The starting design was a nanobody set against a bacterial winged helix-turn-helix domain-containing protein, which it met mainly through CDR2 and CDR3. All structures and outcomes here were computed, not measured.

Target: MADEIKSGESAAHWTFLTNHAHVLVCLSKGHHDTLREVAQCVGITERAVQRIVADLEAANIITREREGRRNTYQVNPSAHLRHDLEAHKTVGDLMEMVRMGEPSEN

Starting nanobody: QVQLVETGGGLVQAGGSLRLSCAASGSSFSRYVAGWFRQAPGKEREFVATINRNGGSTYYADSVKGRFTISRDNGKNMVYLQMHSLKPEDTAIYYCAATRKIWPSRPSEADYWGQGTQVTVSS

The predicted pose of the binder on its target:
Amino acid sequence: MADEIKSGESAAHWTFLTNHAHVLVCLSKGHHDTLREVAQCVGITERAVQRIVADLEAANIITREREGRRNTYQVNPSAHLRHDLEAHKTVGDLMEMVRMGEPSEN
Amino acid sequence: QVQLVETGGGLVQAGGSLRLSCAASGSSFSRYVAGWFRQAPGKEREFVATINRNGGSTYYADSVKGRFTISRDNGKNMVYLQMHSLKPEDTAIYYCAATRKIWPSRPSEADYWGQGTQVTVSS
């Protein structure tokens, strides 16, 4: 039992959503406009975020746009989720599900 | 800075149709994700629909899916909400919104608001 938790993290370190979903959620909040900010939001490296963003772009889930000196990202919320069990739902449905019931920002 | 003005509200019978328009001035609408929100008496402002900057992707609240269509014409600096099969529950002040953020599904995420246009659906 204890030997299975040698990393200093609890054995419950898995999450229901992948980091692809976490990147989408961070991008949708609008305060995380740079890959560095997204990496801080998700808790992963910038390199990992870059790889995830490339996956999302290749699947047309997000579109990269240049605005002045910065890249910005446009989410395509009508894109469908990719697993057969969830393909009837969209990226927009996923983002709303995660954001529903978030604490008030008073 | 962009200024937004909604038009096209009015009184309509249940089952009817209405088209709302949002005109932008002061800056190009094409730089913004656009959306429609609505506020019924005694309720908080709620999300209706959003459209990305180029018009290629849209998202709708479940309550309006299949009945409402958001669209944009960036050449005319316009965003539209075509409403069909209107219900008394759709009665609200409808607000056009714009943001530079990726996903403006909450009122706090909108950077600019119109003054609103009243839609009243009678039974």

Residues are numbered sequentially along each chain, not by an antibody scheme. The binder's CDR2 lay along target residues Gln74 to Ser78, with Arg53 reaching the target's Glu65. In CDR3, Ile102 rested against the target's Leu27 and Tyr73 to Val75, while Trp103 lay between its Ser28, Pro77 and the helix bearing Met95 and Arg99.

Trial 1 made four substitutions in the binder: Asn54Ser, Thr58Ser, Ile102Asn and Glu109Asp. Besides the Ile102 contacts, Glu109 had paired with the target's Arg99, while Asn54 and Thr58 made little or no contact. The predicted interface was far better, and this became the working design. Ser54 hydrogen-bonded to the target's Gln74, Asn102 to the backbone of its Leu27, Ser28 and Tyr73, and Asp109 kept the salt bridge. Satisfying backbone polar groups plausibly helped, though no substitution was tested alone.

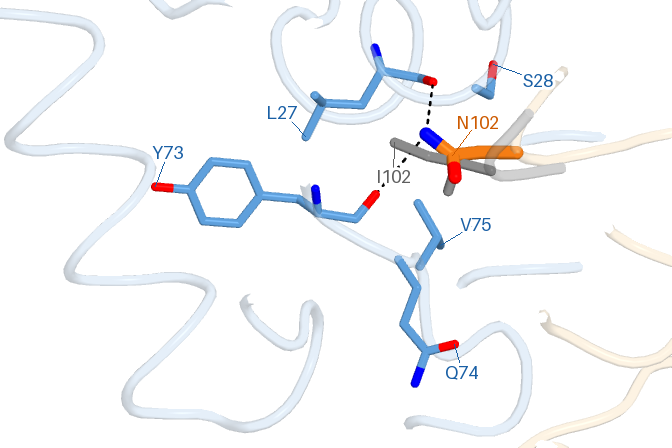
Ile102Asn beside Leu27, Ser28 and Tyr73 to Val75, with the old side chain gray, the new one orange and target residues blue. Here and below, any dashes link polar atoms that lie close in one sampled model; the text goes by what most predictions agree on, which may be fewer bonds.

Trial 2 introduced Ser108Tyr at a CDR3 position without lasting target contact. The binder was predicted to bind much less tightly. No reliable pose emerged, which the serine's contacts did not explain.

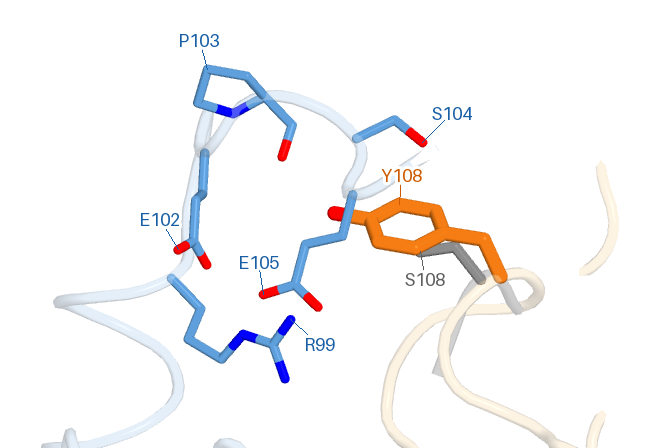
Ser108Tyr on the earlier pose, near target Arg99 and Glu102 to Glu105.

Trial 3 combined Arg31Asp, Ser54Gly, Ser57Leu and Asn102Thr. Arg31 had touched the target's Glu67, and the others had hydrogen-bonded to its Gln74, Ser78 and backbone, respectively. The variant probably bound far worse, and could not be placed with confidence. Losing several polar anchors while bringing an acid toward a glutamate may have been responsible.

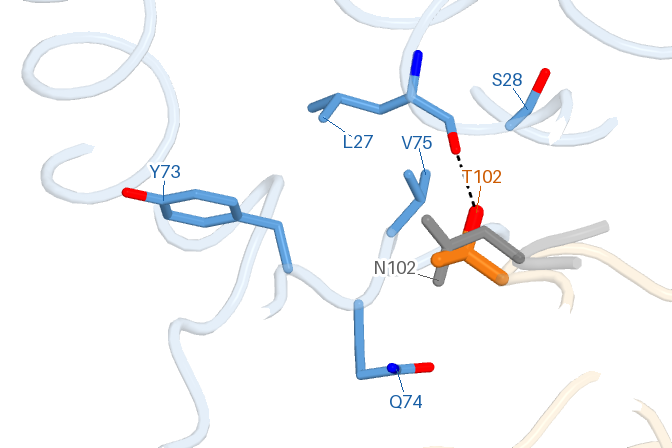
Asn102Thr beside target Leu27, Ser28 and Tyr73 to Val75.

Trial 4 paired Lys101Arg with Trp103Phe. The lysine had rested on the target's Lys29 and Gly30, and the tryptophan had added hydrogen bonds, including one to its Glu96, to broad packing. This binder outperformed the working design in prediction and replaced it. Arg101 gained a hydrogen bond to the target's Lys29 backbone, while Phe103 kept the packing without the hydrogen bonds. A plain aromatic ring apparently sufficed, though either substitution could have supplied the gain.

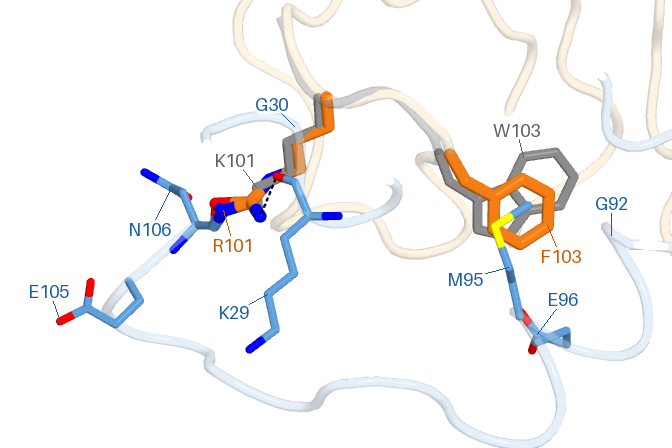
Trp103Phe and Lys101Arg among target Lys29, Gly30, Gly92, Met95 and Glu96.

Trial 5 tested Arg53Trp, Arg101Lys, Asn102Ile and Phe103Tyr. Arg53 had formed a salt bridge with the target's Glu65, Arg101 and Asn102 had bonded to its backbone, and Phe103 had packed against its Met95. The modelled interface was far poorer, with no dependable pose. Lys101 and Ile102 had been tolerated at the start, so suspicion fell more on the lost salt bridge or the added hydroxyl.

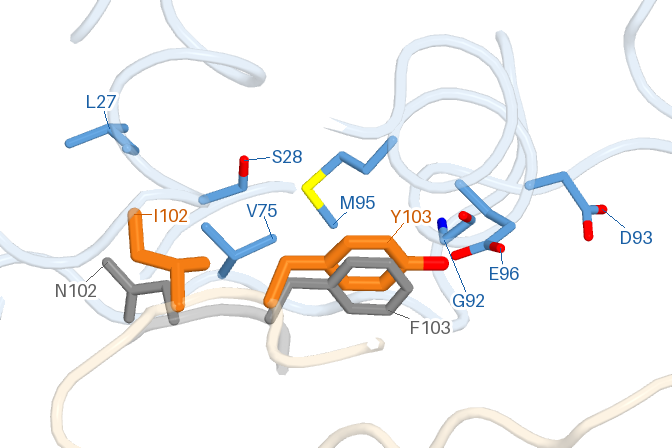
Phe103Tyr and Asn102Ile on the earlier pose, near target Leu27, Val75 and Met95.

Trial 6 applied Arg101Pro and Phe103Thr to the residues touching the target's Lys29 and Met95, respectively. Predicted binding was much weaker, and the pose uncertain. Proline can distort a loop, and threonine was probably too small to replace the ring.

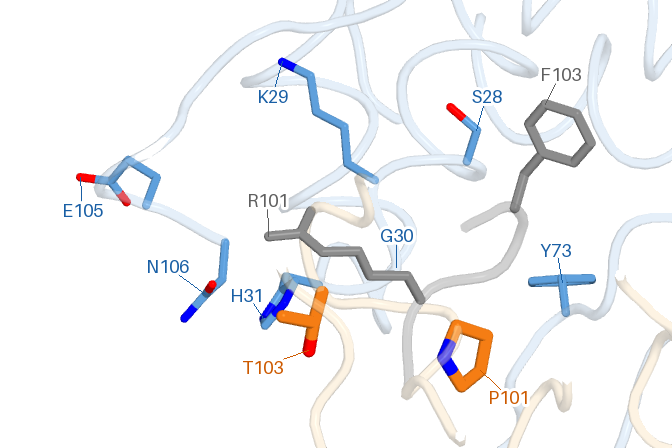
Arg101Pro and Phe103Thr on the earlier pose, near target Ser28 to His31.

Trial 7 made Arg106Ser alone. The arginine had lain against the target's Arg99 and hydrogen-bonded to its backbone, despite their like charges. The variant probably bound far worse, and found no convincing placement. Serine presumably lacked the reach for those contacts.

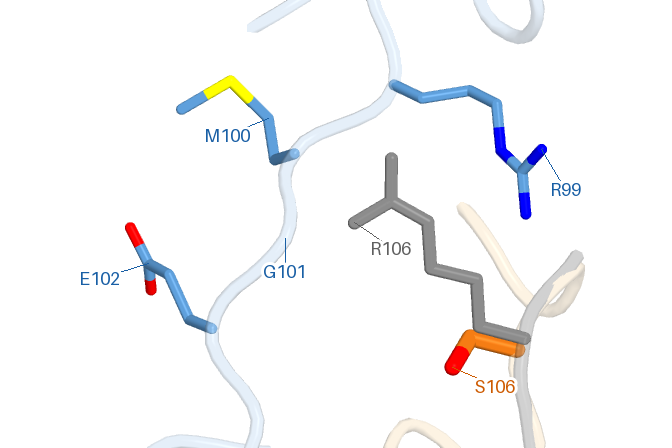
Arg106Ser on the earlier pose, near target Arg99 to Glu102.

Trial 8 made Ser58Gly, where the serine had only grazed the target's Pro77 and Ser78. The binder outperformed the working design in the model and was carried forward. Glycine grazed the same residues, so the contacts did not explain the gain, although added backbone freedom may have let CDR2 settle.

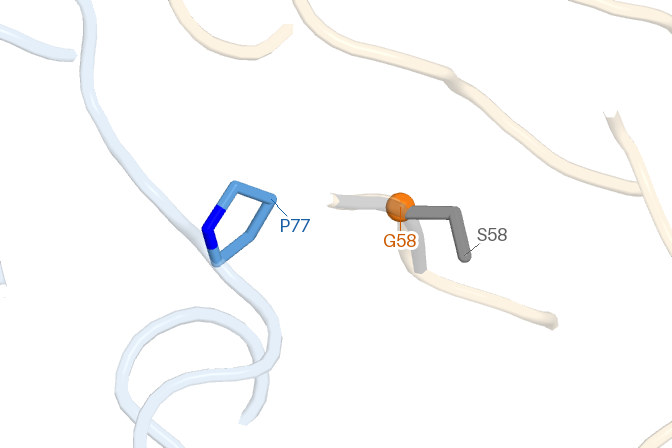
Ser58Gly beside target Pro77.

Trial 9 returned to Ser108Tyr, now alongside Gly58, with the serine still making no stable target contact. The computed interface was far worse than that of the working design. Again no trustworthy pose appeared, perhaps because the large ring disturbed CDR3.

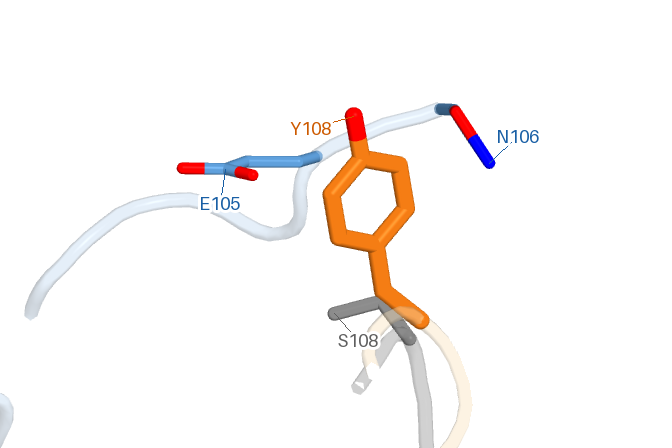
Ser108Tyr on the earlier pose, near target Glu105 and Asn106.

Trial 10 joined Arg53Lys to Ser108Arg. Ser108 had been free of the target, whereas Arg53 had engaged its Glu65, Tyr73 and Gln74. The binder was expected to bind much less tightly. Lys53 retained only a main-chain hydrogen bond to the target's Gln74, and Arg108 gained a salt bridge with its Glu105. Positive charge alone seemed unable to replace arginine's branched tip at position 53, though the two effects were not separated.

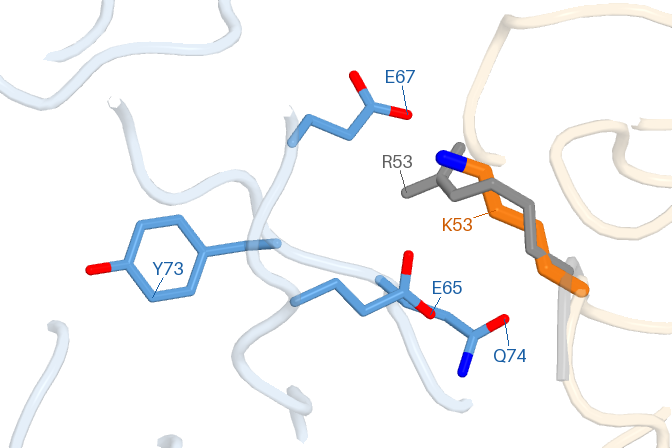
Arg53Lys near target Glu65, Glu67, Tyr73 and Gln74.

Trial 11 combined Arg106Ser and Asp109Glu, both at residues that had held the target's Arg99. The variant probably bound far worse, and its pose was unresolved. Glutamate had made the same salt bridge at the start, so Ser106, already damaging alone, was the likelier cause.

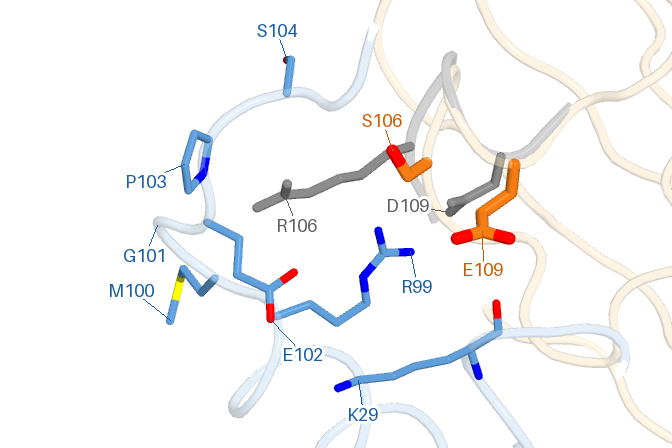
Arg106Ser and Asp109Glu on the earlier pose, near target Arg99 to Ser104.

Trial 12 coupled Ser108Tyr, at the non-contacting serine, with Asp109Glu, at the partner of the target's Arg99. In prediction this binder fell far short of the working design and lacked a credible pose. Tyr108 alone had done the same, so little could be inferred about the glutamate.

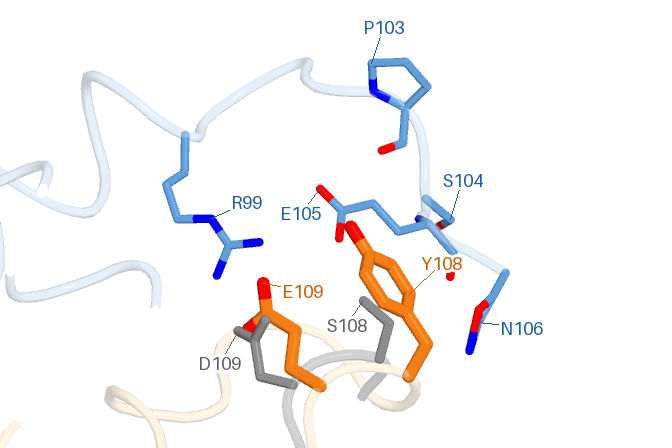
Asp109Glu and Ser108Tyr on the earlier pose, near target Arg99 and Pro103 to Asn106.

Trial 13 introduced Arg31Phe, Ser105Val, Arg106Asp and Ser108Leu. The first three residues had bonded to the target's Glu67, Glu96 and Arg99, respectively, and the fourth had no steady partner. The predicted interface was worse. Phe31, Val105 and Asp106 only brushed the target, and Leu108 stayed clear. The lost polar bonds probably accounted for the decline, and the new acid formed no salt bridge to compensate.

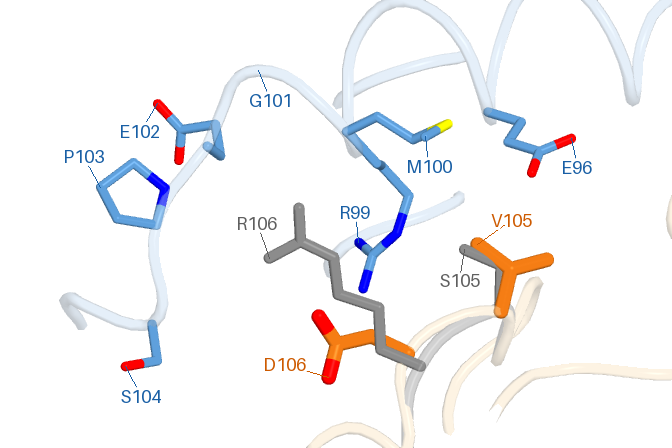
Arg106Asp and Ser105Val near target Glu96 and Arg99 to Glu102.

Trial 14 made Arg53Met alone, at the residue bridging to the target's Glu65 and bonding to its Tyr73 backbone. The binder was predicted to bind far less tightly. Methionine still packed against the target's Glu65 and Gln74 but made neither bond, and the neighboring Asn52 and Ser54 also lost hydrogen bonds. A few new CDR3 contacts did not compensate, suggesting that arginine's tip helped hold CDR2 in place.

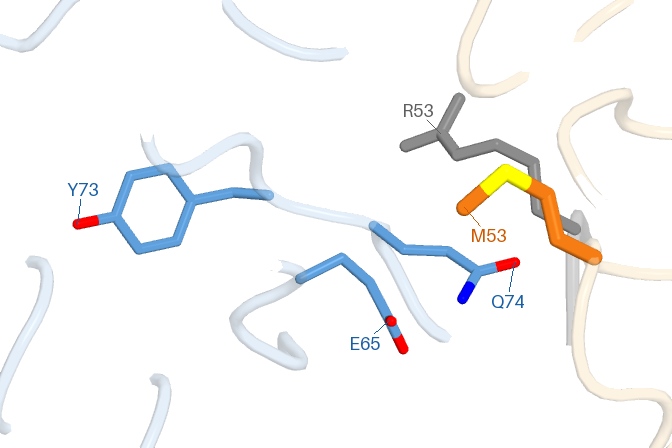
Arg53Met beside target Glu65, Tyr73 and Gln74.

Trial 15 tested Arg101Leu, Asn102Leu, Phe103Leu and Arg106Glu. Phe103 had packed broadly, and the other three side chains had hydrogen-bonded to the target's backbone. The variant probably bound far worse. Those side-chain bonds vanished, and Leu103 no longer reached the target's Gly92 or Glu96. Glu106 paired with the target's Arg99, but Asp109 lost that pairing, so the binder apparently just exchanged one salt bridge for another while giving up its anchors.

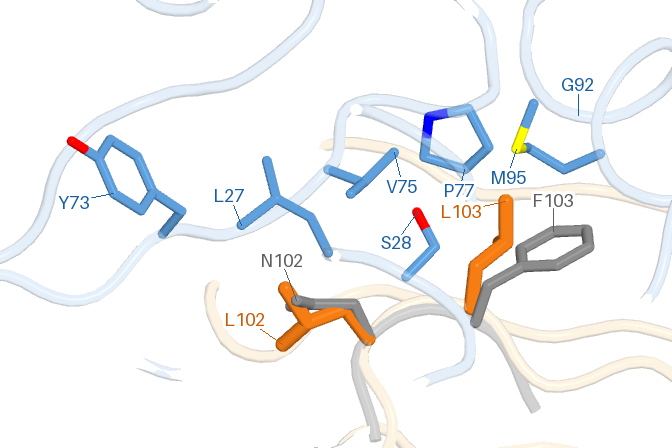
Phe103Leu and Asn102Leu among target Leu27, Ser28, Val75, Pro77 and Met95.

Trial 16 made Arg106Phe, replacing the side chain that lay along the target's Arg99. The binder greatly underperformed the working design in the model, with no settled pose. Phenylalanine offered bulk but no hydrogen-bond donor, which, like the other replacements here, pointed to the importance of the bond to the target's backbone.

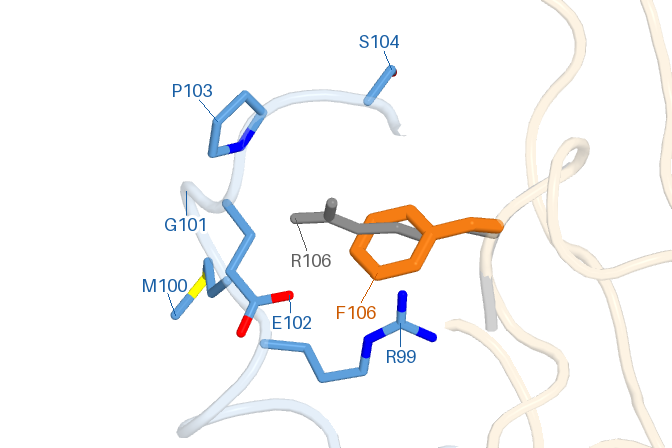
Arg106Phe on the earlier pose, near target Arg99 to Ser104.

Trial 17 paired Asn52Ser with Arg101Lys. Asn52 had hydrogen-bonded to the target's Val75 backbone and Asn76, and Arg101 to its Lys29 backbone. The computed interface was far poorer. Ser52 merely packed against the target's Gln74, and Lys101 only skimmed its Glu105. Both substitutions were conservative, yet each shorter side chain seemed to miss its partners.

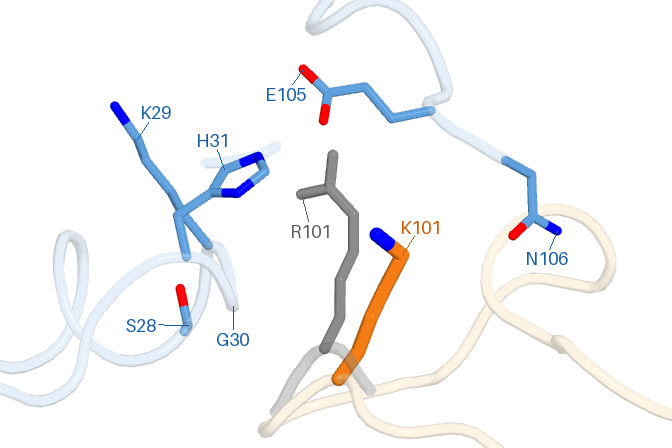
Arg101Lys near target Ser28 to His31 and Glu105.

Trial 18 combined Arg101Trp and Asp109Ser, at the residues bonded to the target's Lys29 and Arg99, respectively. Binding was predicted to be much weaker, and the placement was unreliable. The lost salt bridge, the bulky indole or both may have unsettled CDR3.

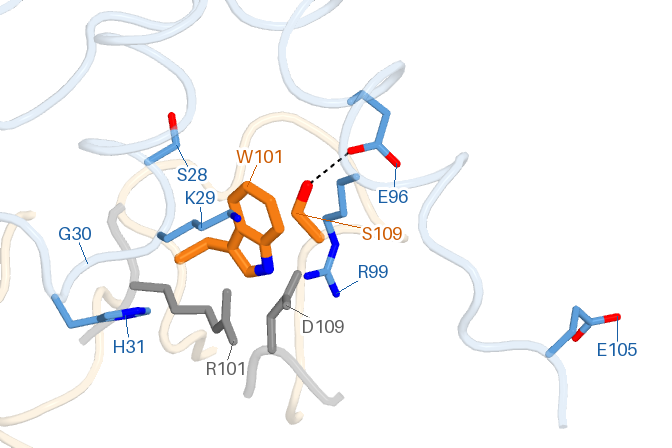
Arg101Trp and Asp109Ser near target Lys29, Gly30, Glu96 and Arg99.

The best design was therefore that of trial 8, carrying Asn54Ser, Thr58Gly, Lys101Arg, Ile102Asn, Trp103Phe and Glu109Asp. Its interface was confidently modelled and predicted to be far better than the starting one.

Final nanobody: QVQLVETGGGLVQAGGSLRLSCAASGSSFSRYVAGWFRQAPGKEREFVATINRSGGSGYYADSVKGRFTISRDNGKNMVYLQMHSLKPEDTAIYYCAATRRNFPSRPSDADYWGQGTQVTVSS

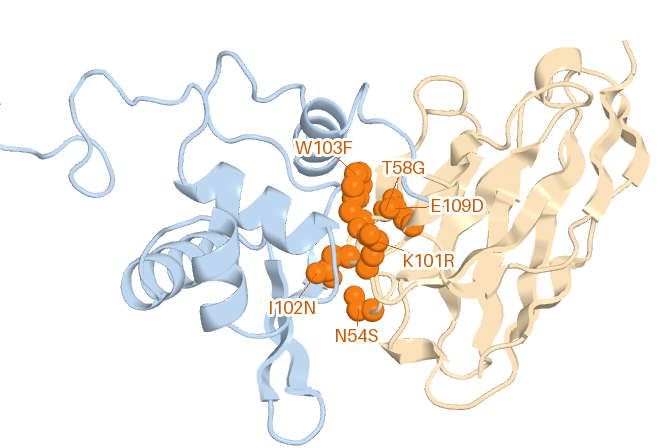
The final complex, with the target pale blue, the binder pale orange and side chains that differ from the start as orange spheres.

Against this target, the predictions favored polar side chains that reached its backbone, arranged around an aromatic anchor. Single substitutions gave the clearest support to the binder's Arg53, paired with the target's Glu65, to Arg106, bonded to its Arg99 backbone, and to Gly58. Combined substitutions supported Phe103 against the target's Pro77 and Met95, hydrogen bonds from Asn52, Ser54, Ser57, Arg101, Asn102 and Ser105, and salt bridges from Arg31 and Asp109. The binder's Tyr59 and Lys65 also engaged the target's Asp93 but were never varied. The predictions disfavored tyrosine at position 108, shortening the contacting arginines, and trading hydrogen-bonding side chains for hydrophobic ones.